Biochemist: The target is bacterial glycogen synthase, with this sequence: MRDLPDGRIRYYGAVNPAARPGEMAGRRLVREWSPQTSRTRTWHETLDHAGNIRQIRPETKFTGGNKVHYQFDTNRKYIGQW

The starting binder is a nanobody, numbered sequentially along its chain: EVQLVESGGGLVQPGGSLTLSCAASGSSSFFEYMAWYRQAPGKKRELVAEIYVDGDKDYMDSVKGRFTISRDNAKNSVYLQMNSLRAEDTAVYYCAADYSTRNGPGISHWGQGTLVTVSS

Predicted starting complex, target first:
């Protein structure tokens, strides 16, 4: 749990290791609460071994759970989605 | 380094509309969280609207129904459509952005601001 200076509270789950060796180290759950809106938001982050976020998959309660995977290179540049 | 640059501010009459834009640039330019804040003279900076990577968004109560935040992930840009403007909306509007980092400071980047004046 981290208290952000802007008042949001963020939880970082443990990194679940990738089942097999490869480019990605694993995936973690991230949850955030906003005091301004009293809303909780949750997403999954896939990390490479250097700790770069390579994929984000939001859990979106307002879209009926439509899973969209946002992809990033090692420089946090958005490179697409599926 | 990533820079946030706002545009679209100006003078408008009550009931009018403006569209604010904020573009981010740089090699590590994507932000999971983007927001618009504003600061009126003599007041503290306050959150106006916020938006996440999937377009999930929220607003302060006084602008709900009048303002719409949106983002374009490919352009790494965030927008604020302001309709039915009122004198109390007069402020400098700031773009804000946050990396999802375990040890980060929360909002890591602020624009320099764009002035919106709503006056007869």
């Amino acid at each position: 749990m981290r208290d952000l200076p802007d008042g949001r509270i963020r939880y970082y789950g443990a990194v679940n290791p990738a089942a097999r060796p490869g480019e990605m180290a694993g995936r973690r759950l991230v949850r955030e609460w906003s005091p301004q809106t009293s809303r909780t938001r949750t997403w999954h982050e896939t990390l490479d071994h250097a700790g770069n976020i390579r994929q984000i998959r939001p859990e979106t309660k307002f879209t009926g759970g439509n899973k969209v995977h946002y992809q990033f290179d090692t420089n946090r540049k958005y490179i697409g989605q599926w | 380094e990533v820079q946030l640059v706002e545009s679209g501010g100006g003078l408008v009459q009550p009931g009018g509309s403006l569209t604010l834009s904020c573009a981010a640039s740089g090699s590590s330019s994507f932000f999971e969280y983007m927001a618009w804040y504003r600061q009126a003279p003599g007041k503290k900076r306050e959150l106006v609207a916020e938006i996440y990577v999937d377009g999930d968004k929220d607003y302060m109560d006084s602008v709900k129904g009048r303002f719409t935040i949106s983002r374009d992930n490919a352009k790494n840009s965030v927008y604020l459509q302001m309709n039915s403007l009122r004198a109390e909306d007069t402020a400098v509007y700031y773009c804000a952005a946050d990396y999802s980092t375990r040890n980060g400071p929360g909002i890591s980047h602020w624009g320099q601001g764009t002035l919106v004046t709503v006056s007869s």

Structural biologist: All structures and outcomes here are computed, not measured, so real binding may differ.

Biochemist: What does V to Y at position 53, in the binder's CDR2, do?

Structural biologist: It gives a poorer predicted binder than the start. V53 rests against target Y70, and with tyrosine the binder cannot be placed reliably. The ring may be too bulky here.

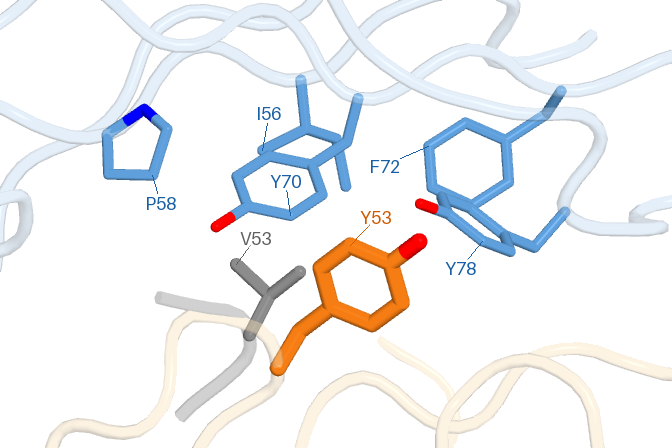
V to Y at position 53, with the old side chain gray, the new one orange, and target residues including I56, Y70 and F72 blue. Dashes in these pictures mark polar contacts in a single prediction; only those that persist from model to model count as bonds in the text.

Biochemist: And Y to E at position 33, in CDR1?

Structural biologist: The predicted effect is strongly negative. Y33 lies against target R8, while glutamate leaves the binding arrangement uncertain. An acid might seem to suit arginine, but the target's nearby E32 may repel it.

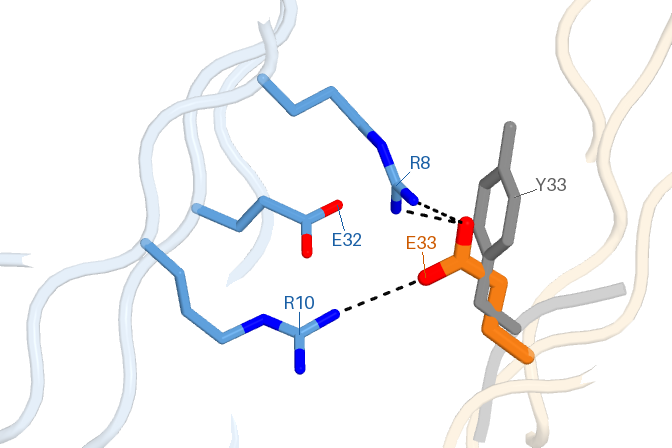
Y to E at position 33, with target R8, R10 and E32.

Biochemist: What about G to V at position 106, in CDR3?

Structural biologist: This candidate is a better predicted binder and becomes the running best. Glycine only grazes target L4, P5 and R8, and valine has no consistent partner. However, binder S100 gains contacts with target R10 and Y12, so valine may help indirectly by restricting the loop's shape.

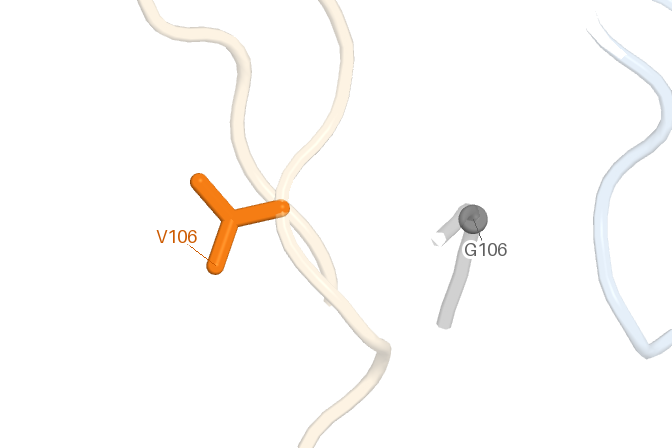
G to V at position 106, with the old binder laid onto the new pose.

Biochemist: How does D to Y at position 54, in CDR2, fare?

Structural biologist: The predicted effect is positive, and the change is kept. Aspartate touches target P58 and Y70. Tyrosine retains both, reaches W43 and F62, and adds a backbone hydrogen bond to Y70. A ring probably suits this largely aromatic patch better than a charge does.

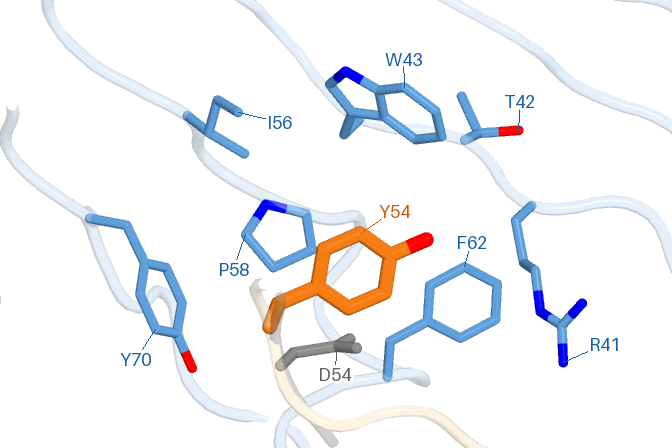
D to Y at position 54, with target W43, P58, F62 and Y70.

Biochemist: And D to R at position 56, in the same loop?

Structural biologist: That makes a far poorer predicted binder. D56 forms salt bridges with target R39 and R41 and touches F62. With arginine no dependable complex emerges, plausibly because attraction turns into repulsion.

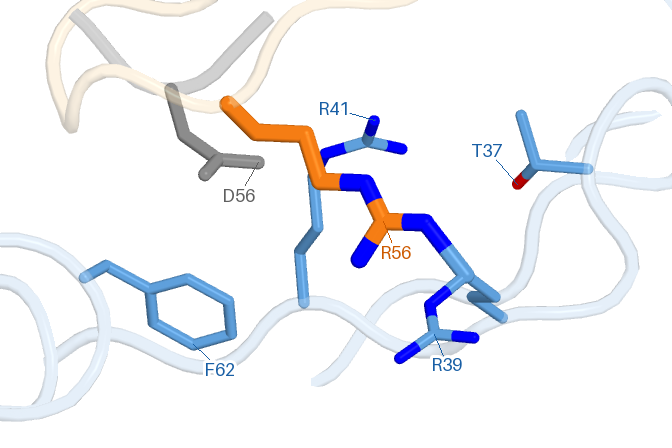
D to R at position 56, with target R39, R41 and F62.

Biochemist: What comes of Y to N at position 52, also in CDR2?

Structural biologist: A large negative predicted effect. Y52 hydrogen bonds to target E32 and R41 and nestles against both and W43. Asparagine yields no convincing placement, and is probably too short to fill that space.

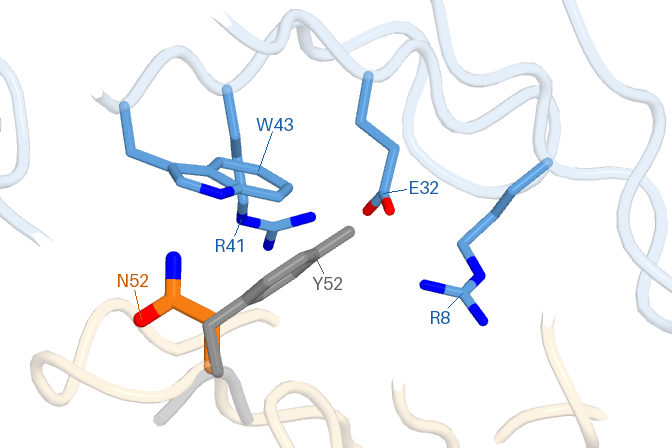
Y to N at position 52, with target E32, R41 and W43.

Biochemist: How about T to S at position 101, in CDR3?

Structural biologist: The predicted effect is neutral, so threonine stays. It only brushes target R2 and R28, and serine still brushes R28, suggesting the methyl group matters little.

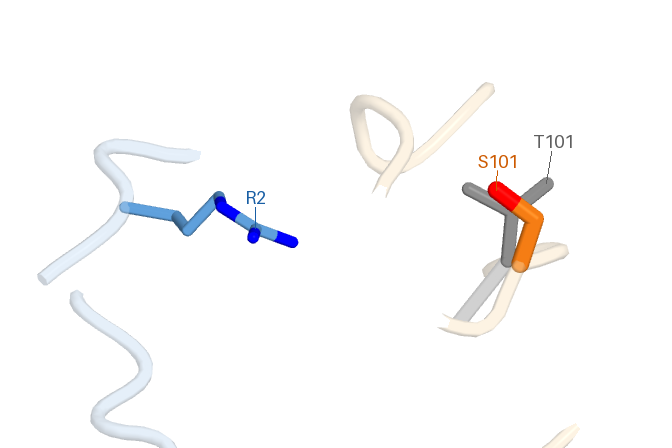
T to S at position 101, with target R2.

Biochemist: And V to W at position 53?

Structural biologist: This is a much poorer predicted binder. In the running best, V53 sits against target I56 and F72. Tryptophan touches W43, I56, P58 and Y70 but leaves F72, while binder F30 loses target I53 and I56. The extra bulk seems to disturb neighbouring packing.

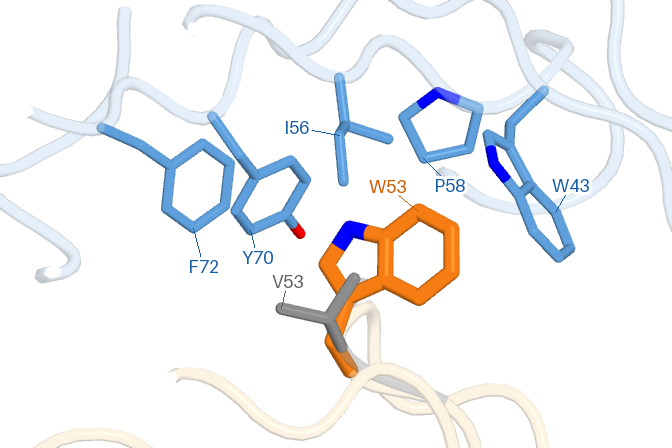
V to W at position 53, with target W43, I56, Y70 and F72.

Biochemist: What does Y to R at position 33 do?

Structural biologist: It gives a better predicted binder, the new running best. Like tyrosine, arginine lies against target R8, now putting like charges together, and binder E32 switches its salt bridge from target R76 to R10. These contacts don't clearly explain the gain, though nearby target acids D6 and E32 might favor arginine and disfavor glutamate.

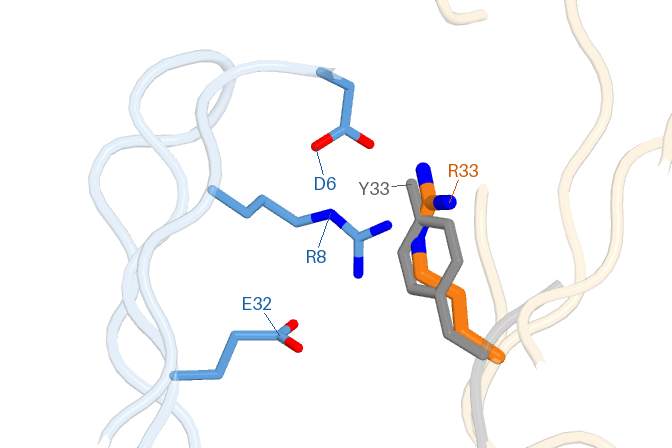
Y to R at position 33, with target D6, R8 and E32.

Biochemist: What about Y to D at position 54?

Structural biologist: The predicted effect is strongly negative. Restoring aspartate keeps target P58 and Y70 but gives up W43, F62 and the backbone hydrogen bond, which supports the value of the ring.

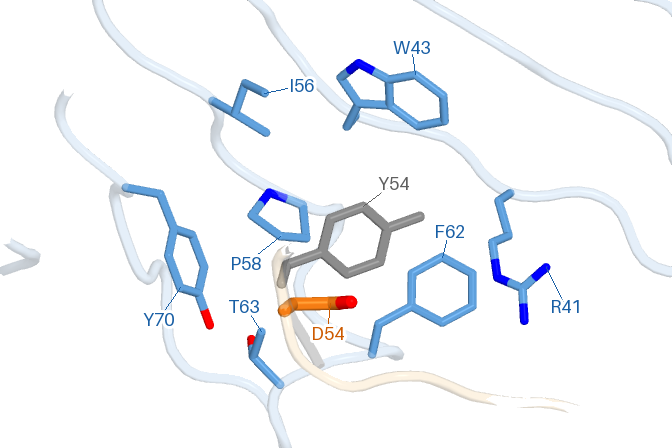
Y to D at position 54, with target W43, P58, F62 and Y70.

Biochemist: And Y to E at position 54?

Structural biologist: It is also a far poorer predicted binder than the running best. Glutamate reaches target P58, F62, T63 and Y70, but lacks tyrosine's W43 contact and backbone bond. Length apparently cannot replace an aromatic surface.

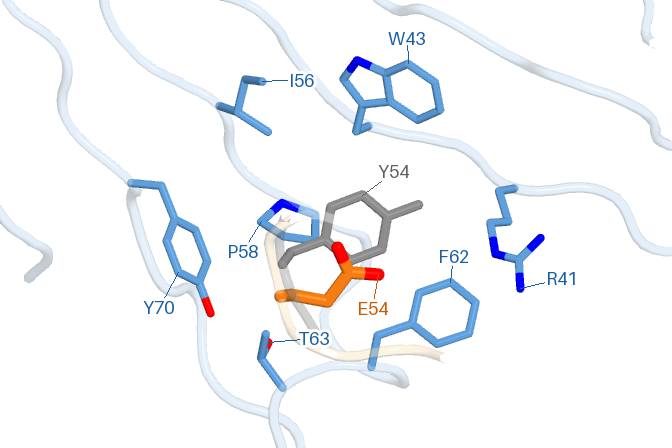
Y to E at position 54, with target W43, F62, T63 and Y70.

Biochemist: How does V to F at position 53 fare?

Structural biologist: The predicted effect is large and negative. Phenylalanine keeps target I56 but trades F72 for P58 and Y70, and binder S28 and S29 lose their hold on target K77 and R76. Tyrosine, tryptophan and phenylalanine all trail valine, suggesting a size limit.

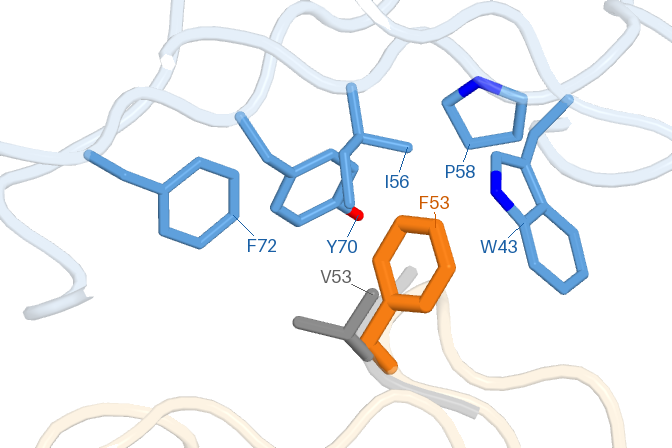
V to F at position 53, with target I56, P58, Y70 and F72.

Biochemist: What about K to W at position 57, in CDR2?

Structural biologist: Predicted binding is about the same, and lysine stays. Both residues make a backbone hydrogen bond to target R39, so the side chain probably contributes little.

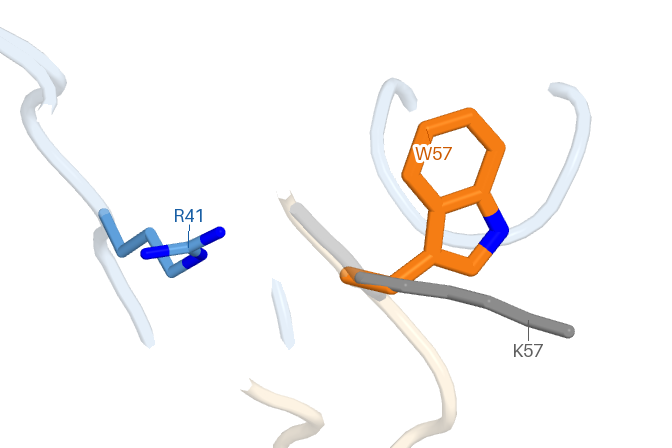
K to W at position 57, with target R41.

Biochemist: And S to T at position 28, in CDR1?

Structural biologist: This is a comparable predicted binder, so serine remains. Either small residue rests against target K77, and the added methyl finds no new partner.

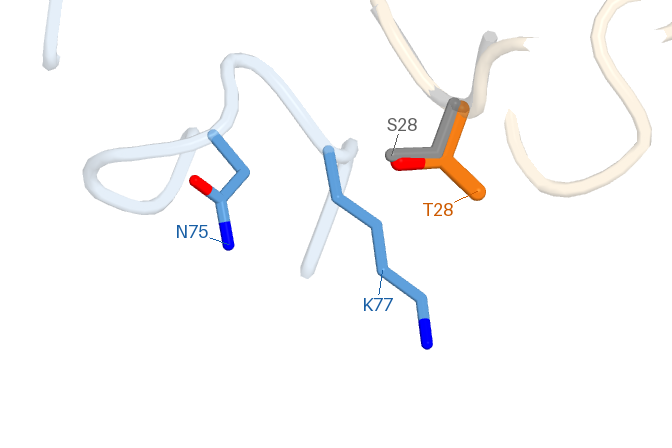
S to T at position 28, with target N75 and K77.

Biochemist: What happens with Y to W at position 52?

Structural biologist: The candidate is a much poorer predicted binder. Tryptophan still meets target E32, R41 and W43, but the hydrogen bond to E32 disappears, as do some CDR1 bonds to target R76. Taken with asparagine, this suggests the site needs both tyrosine's shape and its hydroxyl.

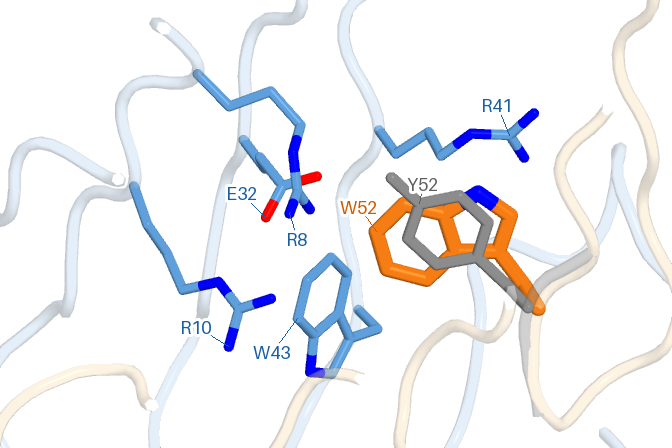
Y to W at position 52, with target E32, R41 and W43.

Biochemist: And F to P at position 30, in CDR1?

Structural biologist: The predicted effect is strongly negative. F30 fits against target I53, I56, F72 and R76, with backbone hydrogen bonds to R76. Proline merely touches F72 and R76. Its smaller surface and lack of a backbone NH probably both cost it.

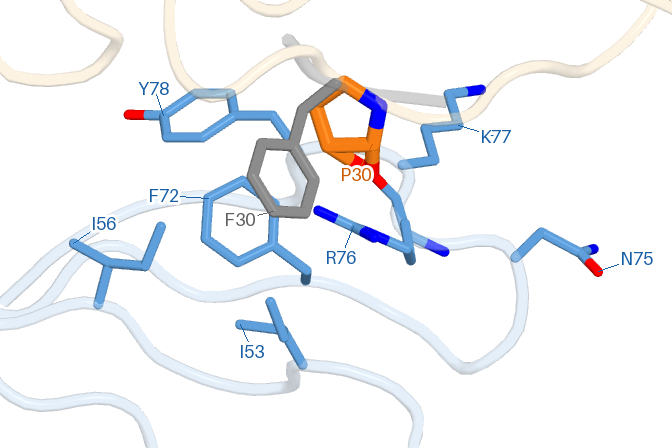
F to P at position 30, with target I53, I56, F72 and R76.

Biochemist: How about S to D at position 29, next door?

Structural biologist: The predicted effect is neutral, and the change is not kept. A hydrogen bond to target R76 becomes a salt bridge, apparently an even trade.

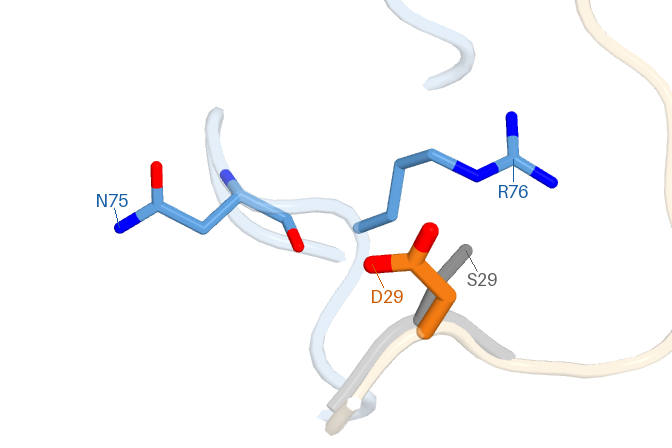
S to D at position 29, with target N75 and R76.

Biochemist: What does Y to R at position 99, in CDR3, do?

Structural biologist: It makes a better predicted binder and is carried forward. Tyrosine leans on target R76, whereas arginine hardly reaches it. Binder E32 returns its salt bridge from target R10 to R76, and binder R102 gains a hydrogen bond to the backbone of target A50, so the benefit may be indirect.

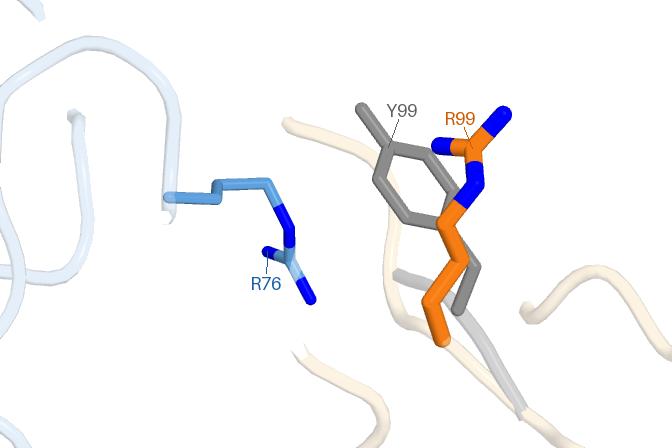
Y to R at position 99, with target R76.

Biochemist: Which candidate ranks highest overall?

Structural biologist: The one combining R33, Y54, R99 and V106. It is a far better predicted binder than the start, with a confidently modelled interface: EVQLVESGGGLVQPGGSLTLSCAASGSSSFFERMAWYRQAPGKKRELVAEIYVYGDKDYMDSVKGRFTISRDNAKNSVYLQMNSLRAEDTAVYYCAADRSTRNGPVISHWGQGTLVTVSS

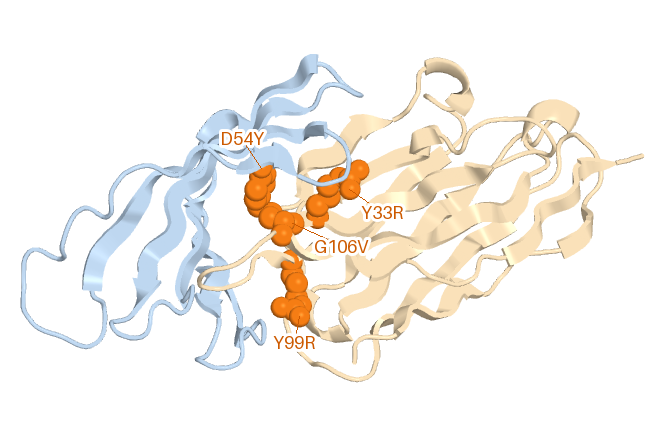
The whole final complex, with the target pale blue, the binder pale orange and side chains that differ from the start as orange spheres.

Biochemist: So what does this target want from a binder?

Structural biologist: The predictions favor a CDR2 with tyrosine at 52 bonding to target E32, compact valine at 53, tyrosine at 54 on the aromatic patch, and aspartate at 56 facing target R39 and R41. In CDR1 they favor phenylalanine at 30 for hydrophobic packing and backbone bonds, and arginine at 33, which pairs with target D6 in the final complex. In CDR3, arginine at 99 and valine at 106 are preferred, perhaps for their influence on other binder residues. Positions 28, 29, 57 and 101 tolerate the changes tried.

They argue against aromatic bulk at 53, acids at 33 or 54, a positive charge at 56, proline at 30, and replacing tyrosine at 52 with either asparagine or tryptophan.